The target was an aspartate/glutamate racemase family protein from Alphaproteobacteria.

Target sequence: MSDNACVGLIHATHVAIAPIHEAFSQEWPEAEIFDLLESKLSTDAARRGGADTSFLPRFETLTRYAFDAGASGVLFTCSAFGAAIENAAKAFQPAPVLKPNEAMFEQALQIGLNVGMVGTFAPAVQSMKAEFDELKQRRNPHATLEVLVADGAIEALRNGDGALHDDLCKKAALRLKNIDVLLLAHFSTARAEECVSSVVSCPVLTSPKSAVQSLKNKLQ

Starting minibinder sequence: DDDDDEEVIFRDKKPYKNKKGELKEITVTLTIITSGGFMTFRVTVSNIDDDDDIKLVIMLNFLEDFFE

This is the structural model for those sequences.
């Protein structure tokens, strides 16, 4: 048995790299990780107006490369490519190939029925709500997801004001009432976890941490 | 058909200055496409003529935040 599991991290943009590395450092420092950044994925999706089925072979190729390079499991950090990631995951069973948010959503559905989520970019929040609504049908169909966008937070982060970003996420979180679990939607919002946890009484989940915990459980 | 469903889940209007210097309003639309049990997304930018470079910049900026 090898001493440590190896996880291949596959990105379409650079913004997810630091958050997922931080989550590994915190939750599973023994794991070997490596990054594969294929930045043309984002350019091609922009030119096509979306992430259609033409991406399926490319994701399979990227996944195969990661396993050939020694990965025991793969995490994609590019959420808009869910169909392509699911196709790759089926092709490489039983080795885990995870979508960015599925572990967080699964963990939320194990905790309770009234799920809240704070995000900073409305279109991504809406697509994540659709992903959650699809997953809950197979797990807990009575669960609900209430979503809020922390107005101004993404601009604050772009301007280098992470403290303001975190404070705005906190304020949005306080507007969610009677929730069993709170999600921070985007990898970039994970930084707000400590700030938000200080004011809500329910568990706070982030996609980077939940993904790392899921991979650790599957690969140990 | 039952296998290929489309739903607009986000629409936003943004100011845009065309090549003639005229201020216009573009619409950015996010559509979910569900086909055979899997889900893809389409982003469209409307009301933008002859300006594929500006359209690409708008799409990249939108998708950079979306692809996290």
């Amino acid at each position: 048995m090898s001493d440590n599991a190896c996880v291949g991290l596959i990105h379409a943009t650079h913004v997810a790299i630091a958050p997922i590395h931080e989550a590994f450092s915190q939750e599973w420092p023994e794991a070997e990780i490596f990054d594969l950044l294929e930045s043309k994925l984002s350019t091609d999706a922009a030119r096509r107006g979306g992430a259609d089925t033409s991406f399926l072979p490319r994701f399979e190729t990227l996944t195969r490369y990661a396993f050939d390079a020694g990965a025991s499991g793969v995490l994609f950090t590019c959420s808009a490519f869910g169909a392509a990631i699911e196709n790759a995951a089926k092709a490489f069973q039983p080795a885990p190939v995870l979508k960015p948010n599925e572990a967080m959503f699964e963990q939320a559905l194990q905790i309770g029925l009234n799920v809240g989520m704070v995000g900073t970019f409305a279109p991504a929040v809406q697509s994540m709500k659709a992903e959650f609504d699809e997953l809950k049908q197979r797990r807990n169909p009575h669960a609900t997801l209430e979503v809020l966008v922390a107005d101004g937070a993404i601009e604050a982060l772009r301007n280098g004001d992470g403290a303001l970003h975190d404070d705005l996420c906190k304020k949005a979180a306080l507007r969610l009432k009677n929730i069993d679990v709170l999600l921070l939607a985007h990898f970039s919002t994970a930084r707000a976890e400590e700030c938000v946890s200080s004011v809500v009484s329910c568990p706070v989940l982030t996609s980077p941490k939940s993904a790392v915990q899921s991979l650790k459980n599957k690969l140990q | 058909d039952d296998d290929d469903d489309e739903e607009v889940i986000f629409r936003d209007k943004k100011p845009y200055k065309n090549k003639k210097g005229e201020l216009k309003e573009i619409t950015v639309t996010l559509t979910i496409i569900t086909s055979g049990g899997f889900m893809t997304f389409r982003v469209t930018v409307s009301n933008i003529d002859d300006d594929d470079d500006i359209k690409l910049v708008i799409m990249l900026n939108f998708l950079e935040d979306f692809f996290e």

All structures and binding effects described here were computed, and none was measured.

Trial 1 made the replacement Phe67Arg near the end of the binder's helix. The starting design had no reliable placement on the target, so Phe67 had no known partners. Incorporating Phe67Arg was predicted to reduce affinity. The placement stayed uncertain, leaving no contacts to explain the loss, and the starting design remained the parent.

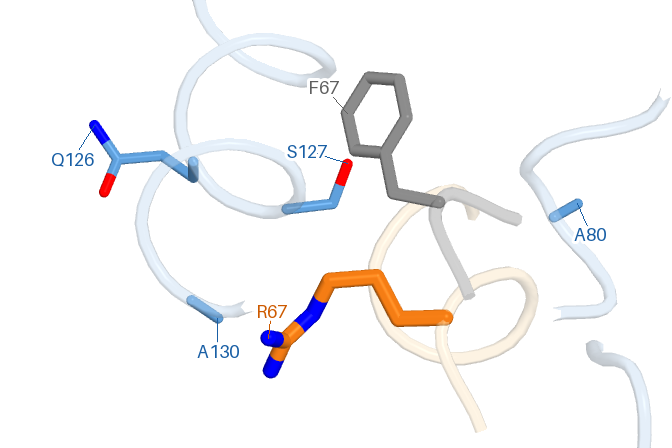
Phe67Arg near target Ala80, Gln126, Ser127 and Ala130, with the old binder overlaid on the new placement (old side chain gray, new orange, target residues blue). These views use one predicted model apiece and draw its polar contacts as dashes; the discussion ignores those that don't recur across predictions.

Trial 2 tested Phe38Trp in the binder's third strand, where the old residue's contacts were likewise undefined. On a quick computational pass, it seemed binding-neutral. The larger ring did not settle how the binder sat, and it was not kept.

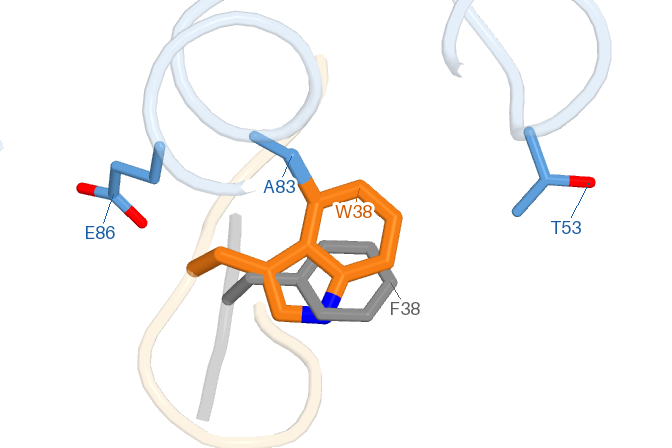
Phe38Trp beside target Thr53, Ala83 and Glu86.

Trial 3 made Val43Gln in the same strand, again with no dependable view of what the old residue touched. By prediction, it probably left the binder holding the target just as tightly. Gln43 found no lasting partner, which may explain why its amide added nothing. Val43 stayed.

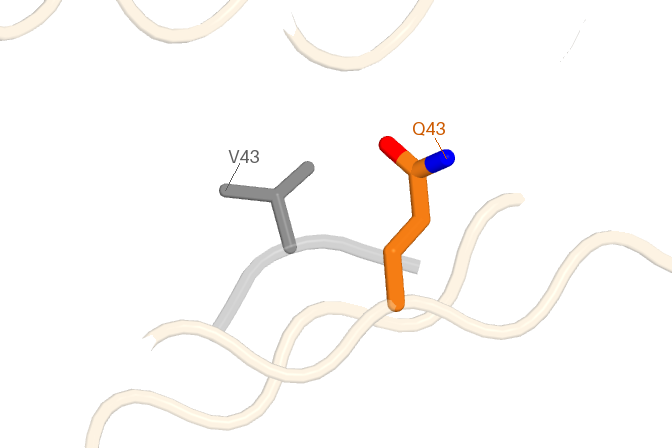
Val43Gln, with the old binder overlaid on the new placement and no target residue near enough to draw.

Trial 4 tried Phe10Val in the binder's first strand, where the phenylalanine's partners could not be assigned. Predicted binding after the replacement was about the same. Val10 rested against target Pro123 and Gln126, but so small a side chain apparently offered no advantage, and the parent was unchanged.

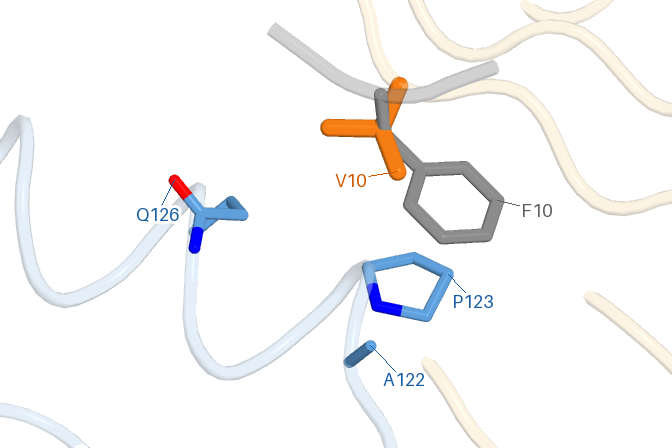
Phe10Val beside target Ala122, Pro123 and Gln126.

Trial 5 put Phe62Leu into the binder's helix, with the contacts of Phe62 still unresolved. Relative to the parent, it weakened the modelled association. The variant could not be placed reliably either, so any need for the aromatic ring was only a guess. Phe62 was retained.

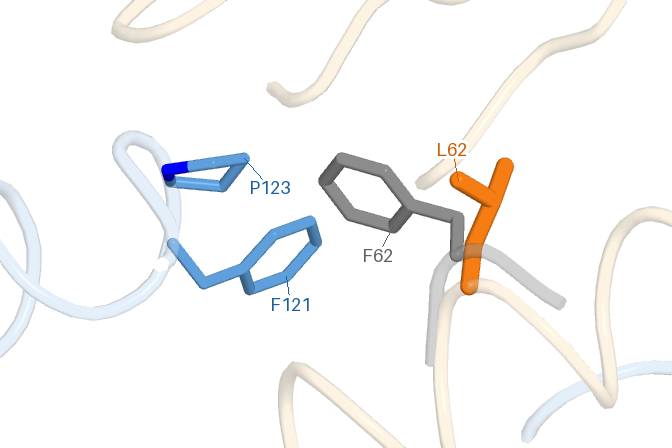
Phe62Leu near target Phe121 and Pro123.

Trial 6 made Phe67Met, replacing a helix residue that still had no established contacts. Incorporating it was predicted to boost affinity greatly. The binder now had a defined position, with Met67 lying against target Ala12, Ser42, Cys78, Ala80 and Phe81. This largely nonpolar pocket probably suited a slender, flexible side chain better than a rigid ring or arginine's charge. The variant became the parent.

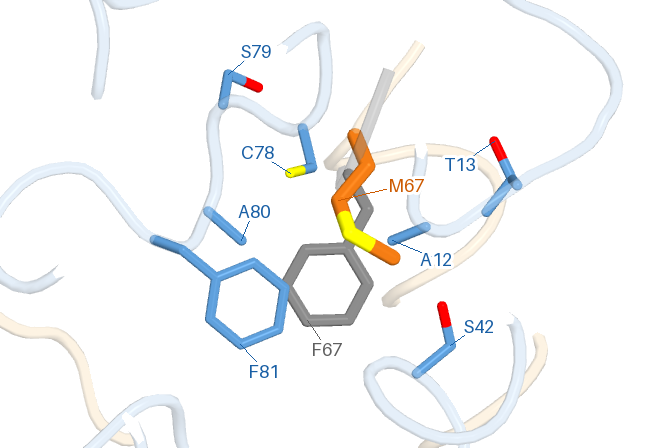
Phe67Met among target Ala12, Thr13, Ser42, Cys78, Ser79, Ala80 and Phe81.

Trial 7 tested Phe62Tyr, where the binder's ring now leaned on target Phe121 and Pro123. A quick pass through the predictions suggested that it hurt binding badly. The binder lost its defined placement. Taken with the leucine result, this suggested a site that favored an aromatic ring but could not accommodate a hydroxyl. The replacement was dropped.

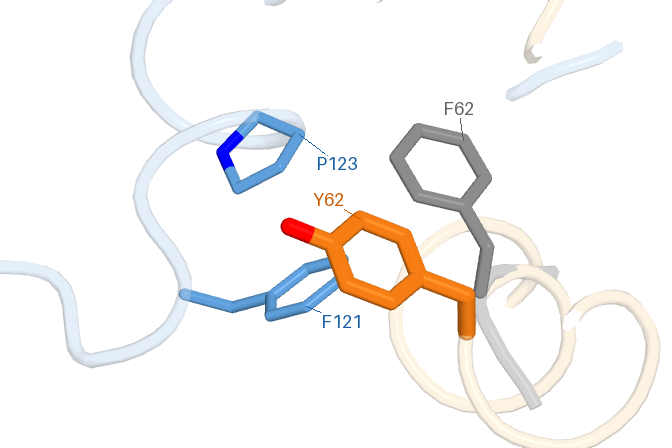
Phe62Tyr beside target Phe121 and Pro123.

Trial 8 made Phe41Leu in the third strand. The binder's Phe41 lay against target Gly50, Ala51 and Ala80, and formed a backbone hydrogen bond with Ala51. In the model, the replacement probably left the binder holding the target far less tightly. Leu41 kept the hydrogen bond and the Ala80 contact but no longer covered Gly50 and Ala51, perhaps because a branched side chain fitted there less well than a flat ring. Phe41 stayed.

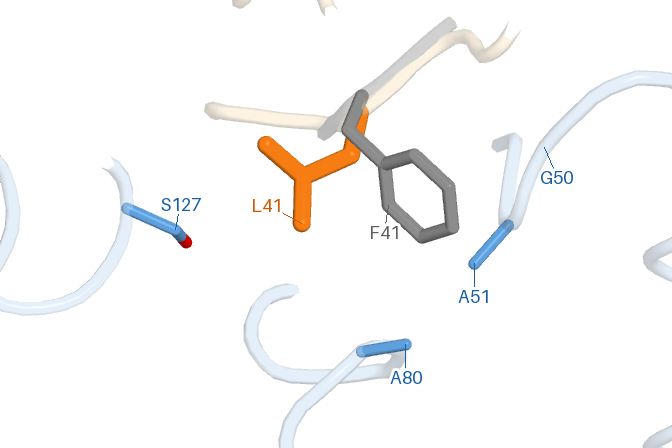
Phe41Leu among target Gly50, Ala51, Ala80 and Ser127.

Trial 9 tried Glu68Gln at the binder's C-terminus, where the glutamate touched target Val15 and hydrogen-bonded to Ser188. Computed binding after the replacement was stronger. Gln68 hydrogen-bonded to target Thr120 and Ser188, nestled against His186 and Ser188, and added a backbone hydrogen bond with Ser188. A neutral amide can donate as well as accept hydrogen bonds and is cheaper to bury than a carboxylate, which likely helped. Gln68 joined Met67 in the parent.

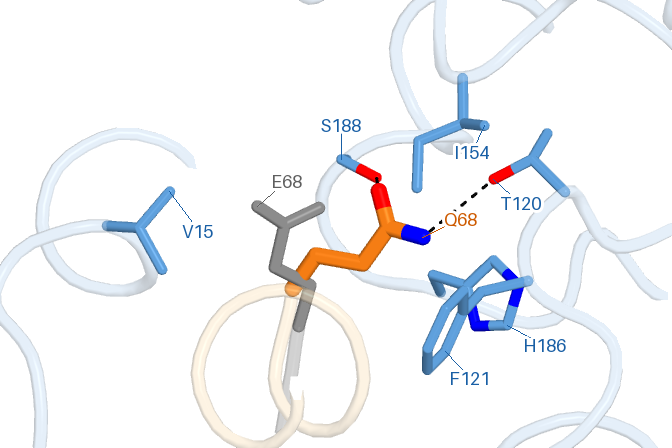
Glu68Gln among target Val15, Thr120, Phe121, Ile154, His186 and Ser188.

Trial 10 made Ile32Val in the binder's second strand, at a residue with no persistent target contact. Relative to the parent, it did not appreciably alter the predicted association. Val32 also stayed clear of the target, so the missing methyl group presumably mattered little. It was not adopted.

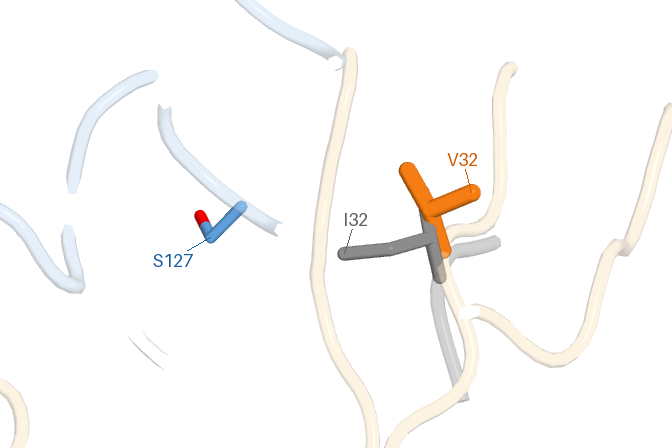
Ile32Val near target Ser127.

Trial 11 tested Met59Gln in the binder's helix, where methionine rested on target Ala46 and Gly49. Incorporating it was predicted to reduce affinity sharply, and the binder could no longer be placed with confidence. Glutamine has a similar length, so polarity was the likelier problem: this small nonpolar patch offered no side chain to pair with an amide. Met59 was kept.

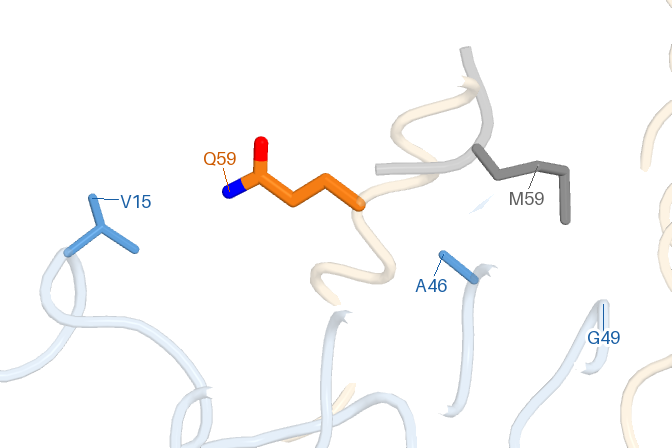
Met59Gln near target Val15, Ala46 and Gly49, with the variant overlaid on the earlier design's placement.

Trial 12 made Phe41His. In this parent, the binder's Phe41 only grazed target Gly49, Gly50, Ala51 and Ala80. On a quick pass, the replacement seemed neutral for predicted binding. His41 formed a hydrogen bond with target Ser127. Its flat ring may have preserved a shape that leucine lacked, although the two were tested in different parents. Phe41 remained.

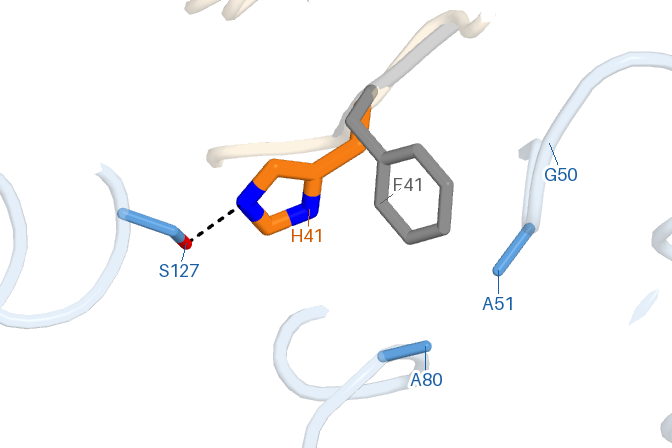
Phe41His among target Gly50, Ala51, Ala80 and Ser127.

Trial 13 tried Phe10Trp, where the binder's first-strand ring sat on target Ala122 and Pro123. According to the prediction, it probably left the binder holding the target more tightly. Trp10 touched the same two residues, so no new partner explained the gain. The broader indole may have covered the proline more fully, a benefit valine could not have offered. Trp10 was carried forward with Met67 and Gln68.

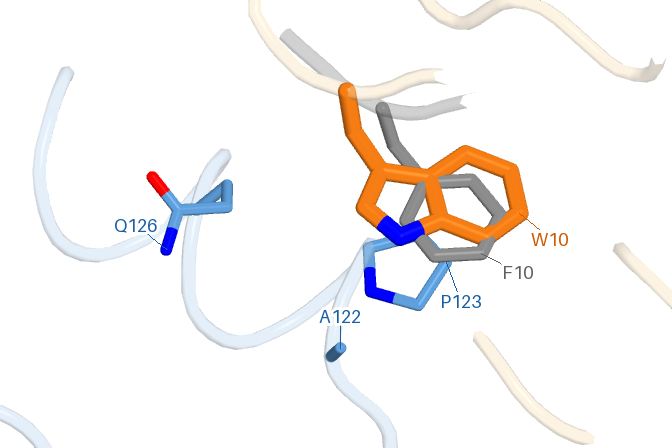
Phe10Trp beside target Ala122, Pro123 and Gln126.

Trial 14 made Phe66Tyr in the binder's helix, where the ring was surrounded by target Ala80, Phe121, Pro123, Ala124 and Ser127. Modelled binding after the replacement was essentially the same. Tyr66 kept those contacts and hydrogen-bonded to Ser127, while the binder's Gln68 gained contact with target Ile154. The new bond may only have repaid the cost of taking the hydroxyl out of water. The parent kept Phe66.

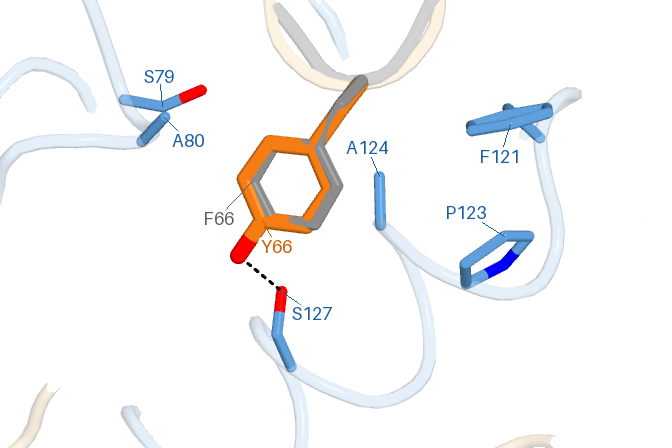
Phe66Tyr among target Ser79, Ala80, Phe121, Pro123, Ala124 and Ser127.

Trial 15 tested Leu56Tyr in the binder's helix, at a leucine touching target Ala46 and Arg47. Relative to the parent, it left the computed association about unchanged. Tyr56 kept both partners and reached target Thr43. Elsewhere, the binder's Leu60 gained target Ser42 and Thr43, while Gln68 gained Ile154 but lost a backbone hydrogen bond with Phe187. These shifts may have offset one another, and the leucine stayed.

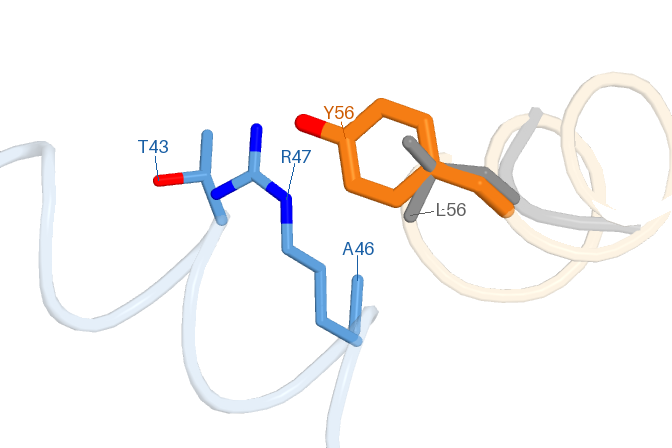
Leu56Tyr beside target Thr43, Ala46 and Arg47.

Trial 16 made Phe62Tyr in the current parent, whose Phe62 still lay against target Phe121 and Pro123. Incorporating it was predicted to reduce affinity severely. This time the binder could be placed: Tyr62 retained Phe121 but lost Pro123, while the binder's Leu60 picked up target Ser42. The hydroxyl, lacking a hydrogen-bond partner on the target, may have pushed the ring off the proline. The replacement was again discarded.

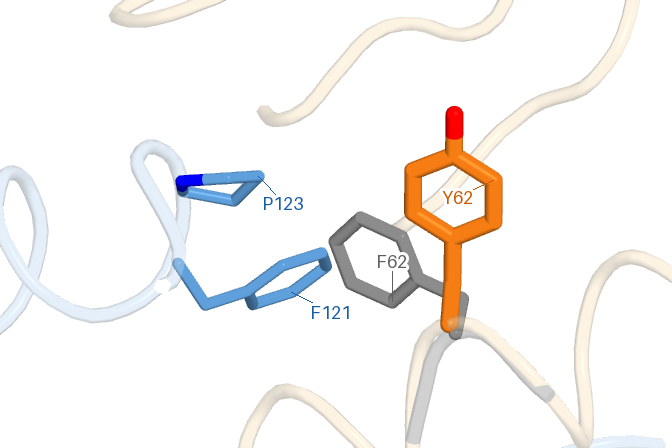
Phe62Tyr in the Trp10-bearing parent, beside target Phe121 and Pro123.

Trial 17 tried Ile32Leu, where the binder's isoleucine now just brushed target Ala130. A quick computational pass suggested no real effect on binding. Leu32 made the same faint contact. As with valine, the position seemed too peripheral for modest changes of shape to register, and Ile32 was retained.

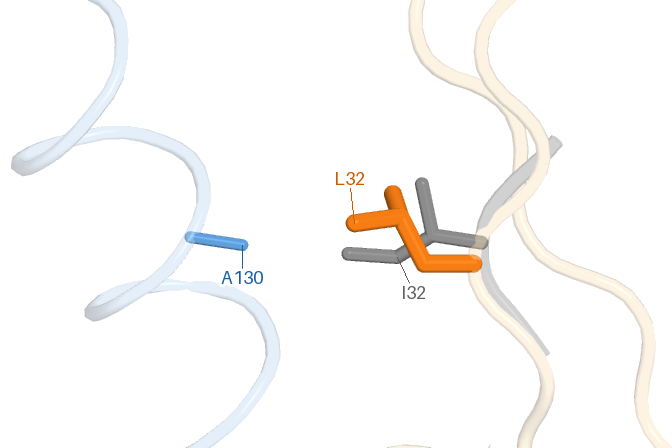
Ile32Leu near target Ala130.

Trial 18 made Met67Ile, where the binder's methionine was seated among target Ala12, Cys78, Ala80 and Phe81. By prediction, it probably left the binder holding the target less tightly. Ile67 kept Cys78 and Ala80 and gained Thr13, but lost Ala12 and Phe81, and the binder's Phe38 lost contact with target Leu56. The shorter, branched side chain likely could not follow methionine's path into the pocket. Met67 stayed.

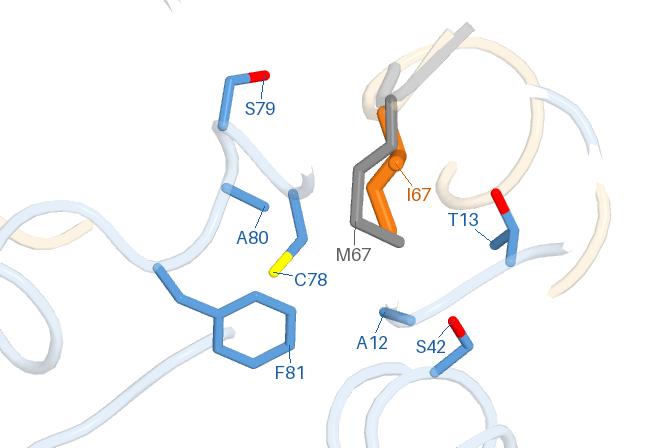
Met67Ile among target Ala12, Thr13, Ser42, Cys78, Ser79, Ala80 and Phe81.

The best design overall was Phe10Trp/Phe67Met/Glu68Gln, from trial 13. It was predicted to bind far better than the starting design, with a confidently modelled interface.

Final sequence: DDDDDEEVIWRDKKPYKNKKGELKEITVTLTIITSGGFMTFRVTVSNIDDDDDIKLVIMLNFLEDFMQ

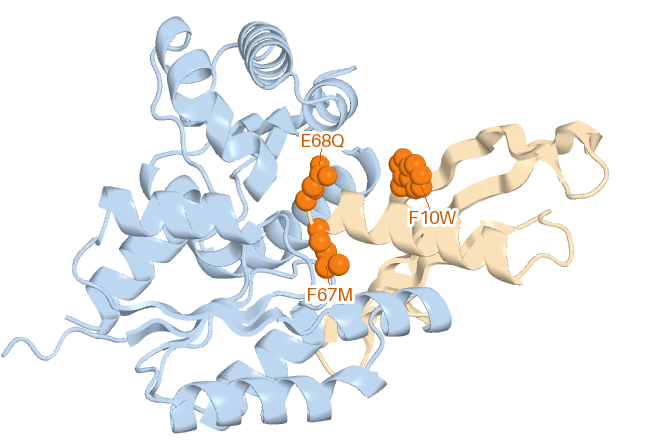
The whole final complex, with the target pale blue, the binder pale orange and the side chains that differ from the start as orange spheres.

For this target, the predictions favored an interface carried mainly by the nonpolar face of the binder's helix. Position 67 did best with flexible, unbranched methionine in the pocket of target Ala12, Cys78, Ala80 and Phe81. Position 62 favored phenylalanine against target Phe121 and Pro123, and position 59 favored methionine over a polar side chain against Ala46 and Gly49. Position 66 accepted phenylalanine or tyrosine, and position 56 leucine or tyrosine. At the terminus, neutral Gln68 was preferred to glutamate, and in the final model its backbone hydrogen-bonded to target Phe187 and Ser188. The binder's Leu60 and Leu63 also met target Ala46, and its Asp65 formed a salt bridge with target Arg158, but these were never varied.

On the binder's strands, the predictions favored tryptophan at position 10, over target Ala122 and Pro123, and a flat ring at position 41, while position 32 was indifferent to the aliphatic residues tried. The choices they argued against were arginine, phenylalanine or isoleucine at 67, tyrosine or leucine at 62, glutamine at 59 and leucine at 41.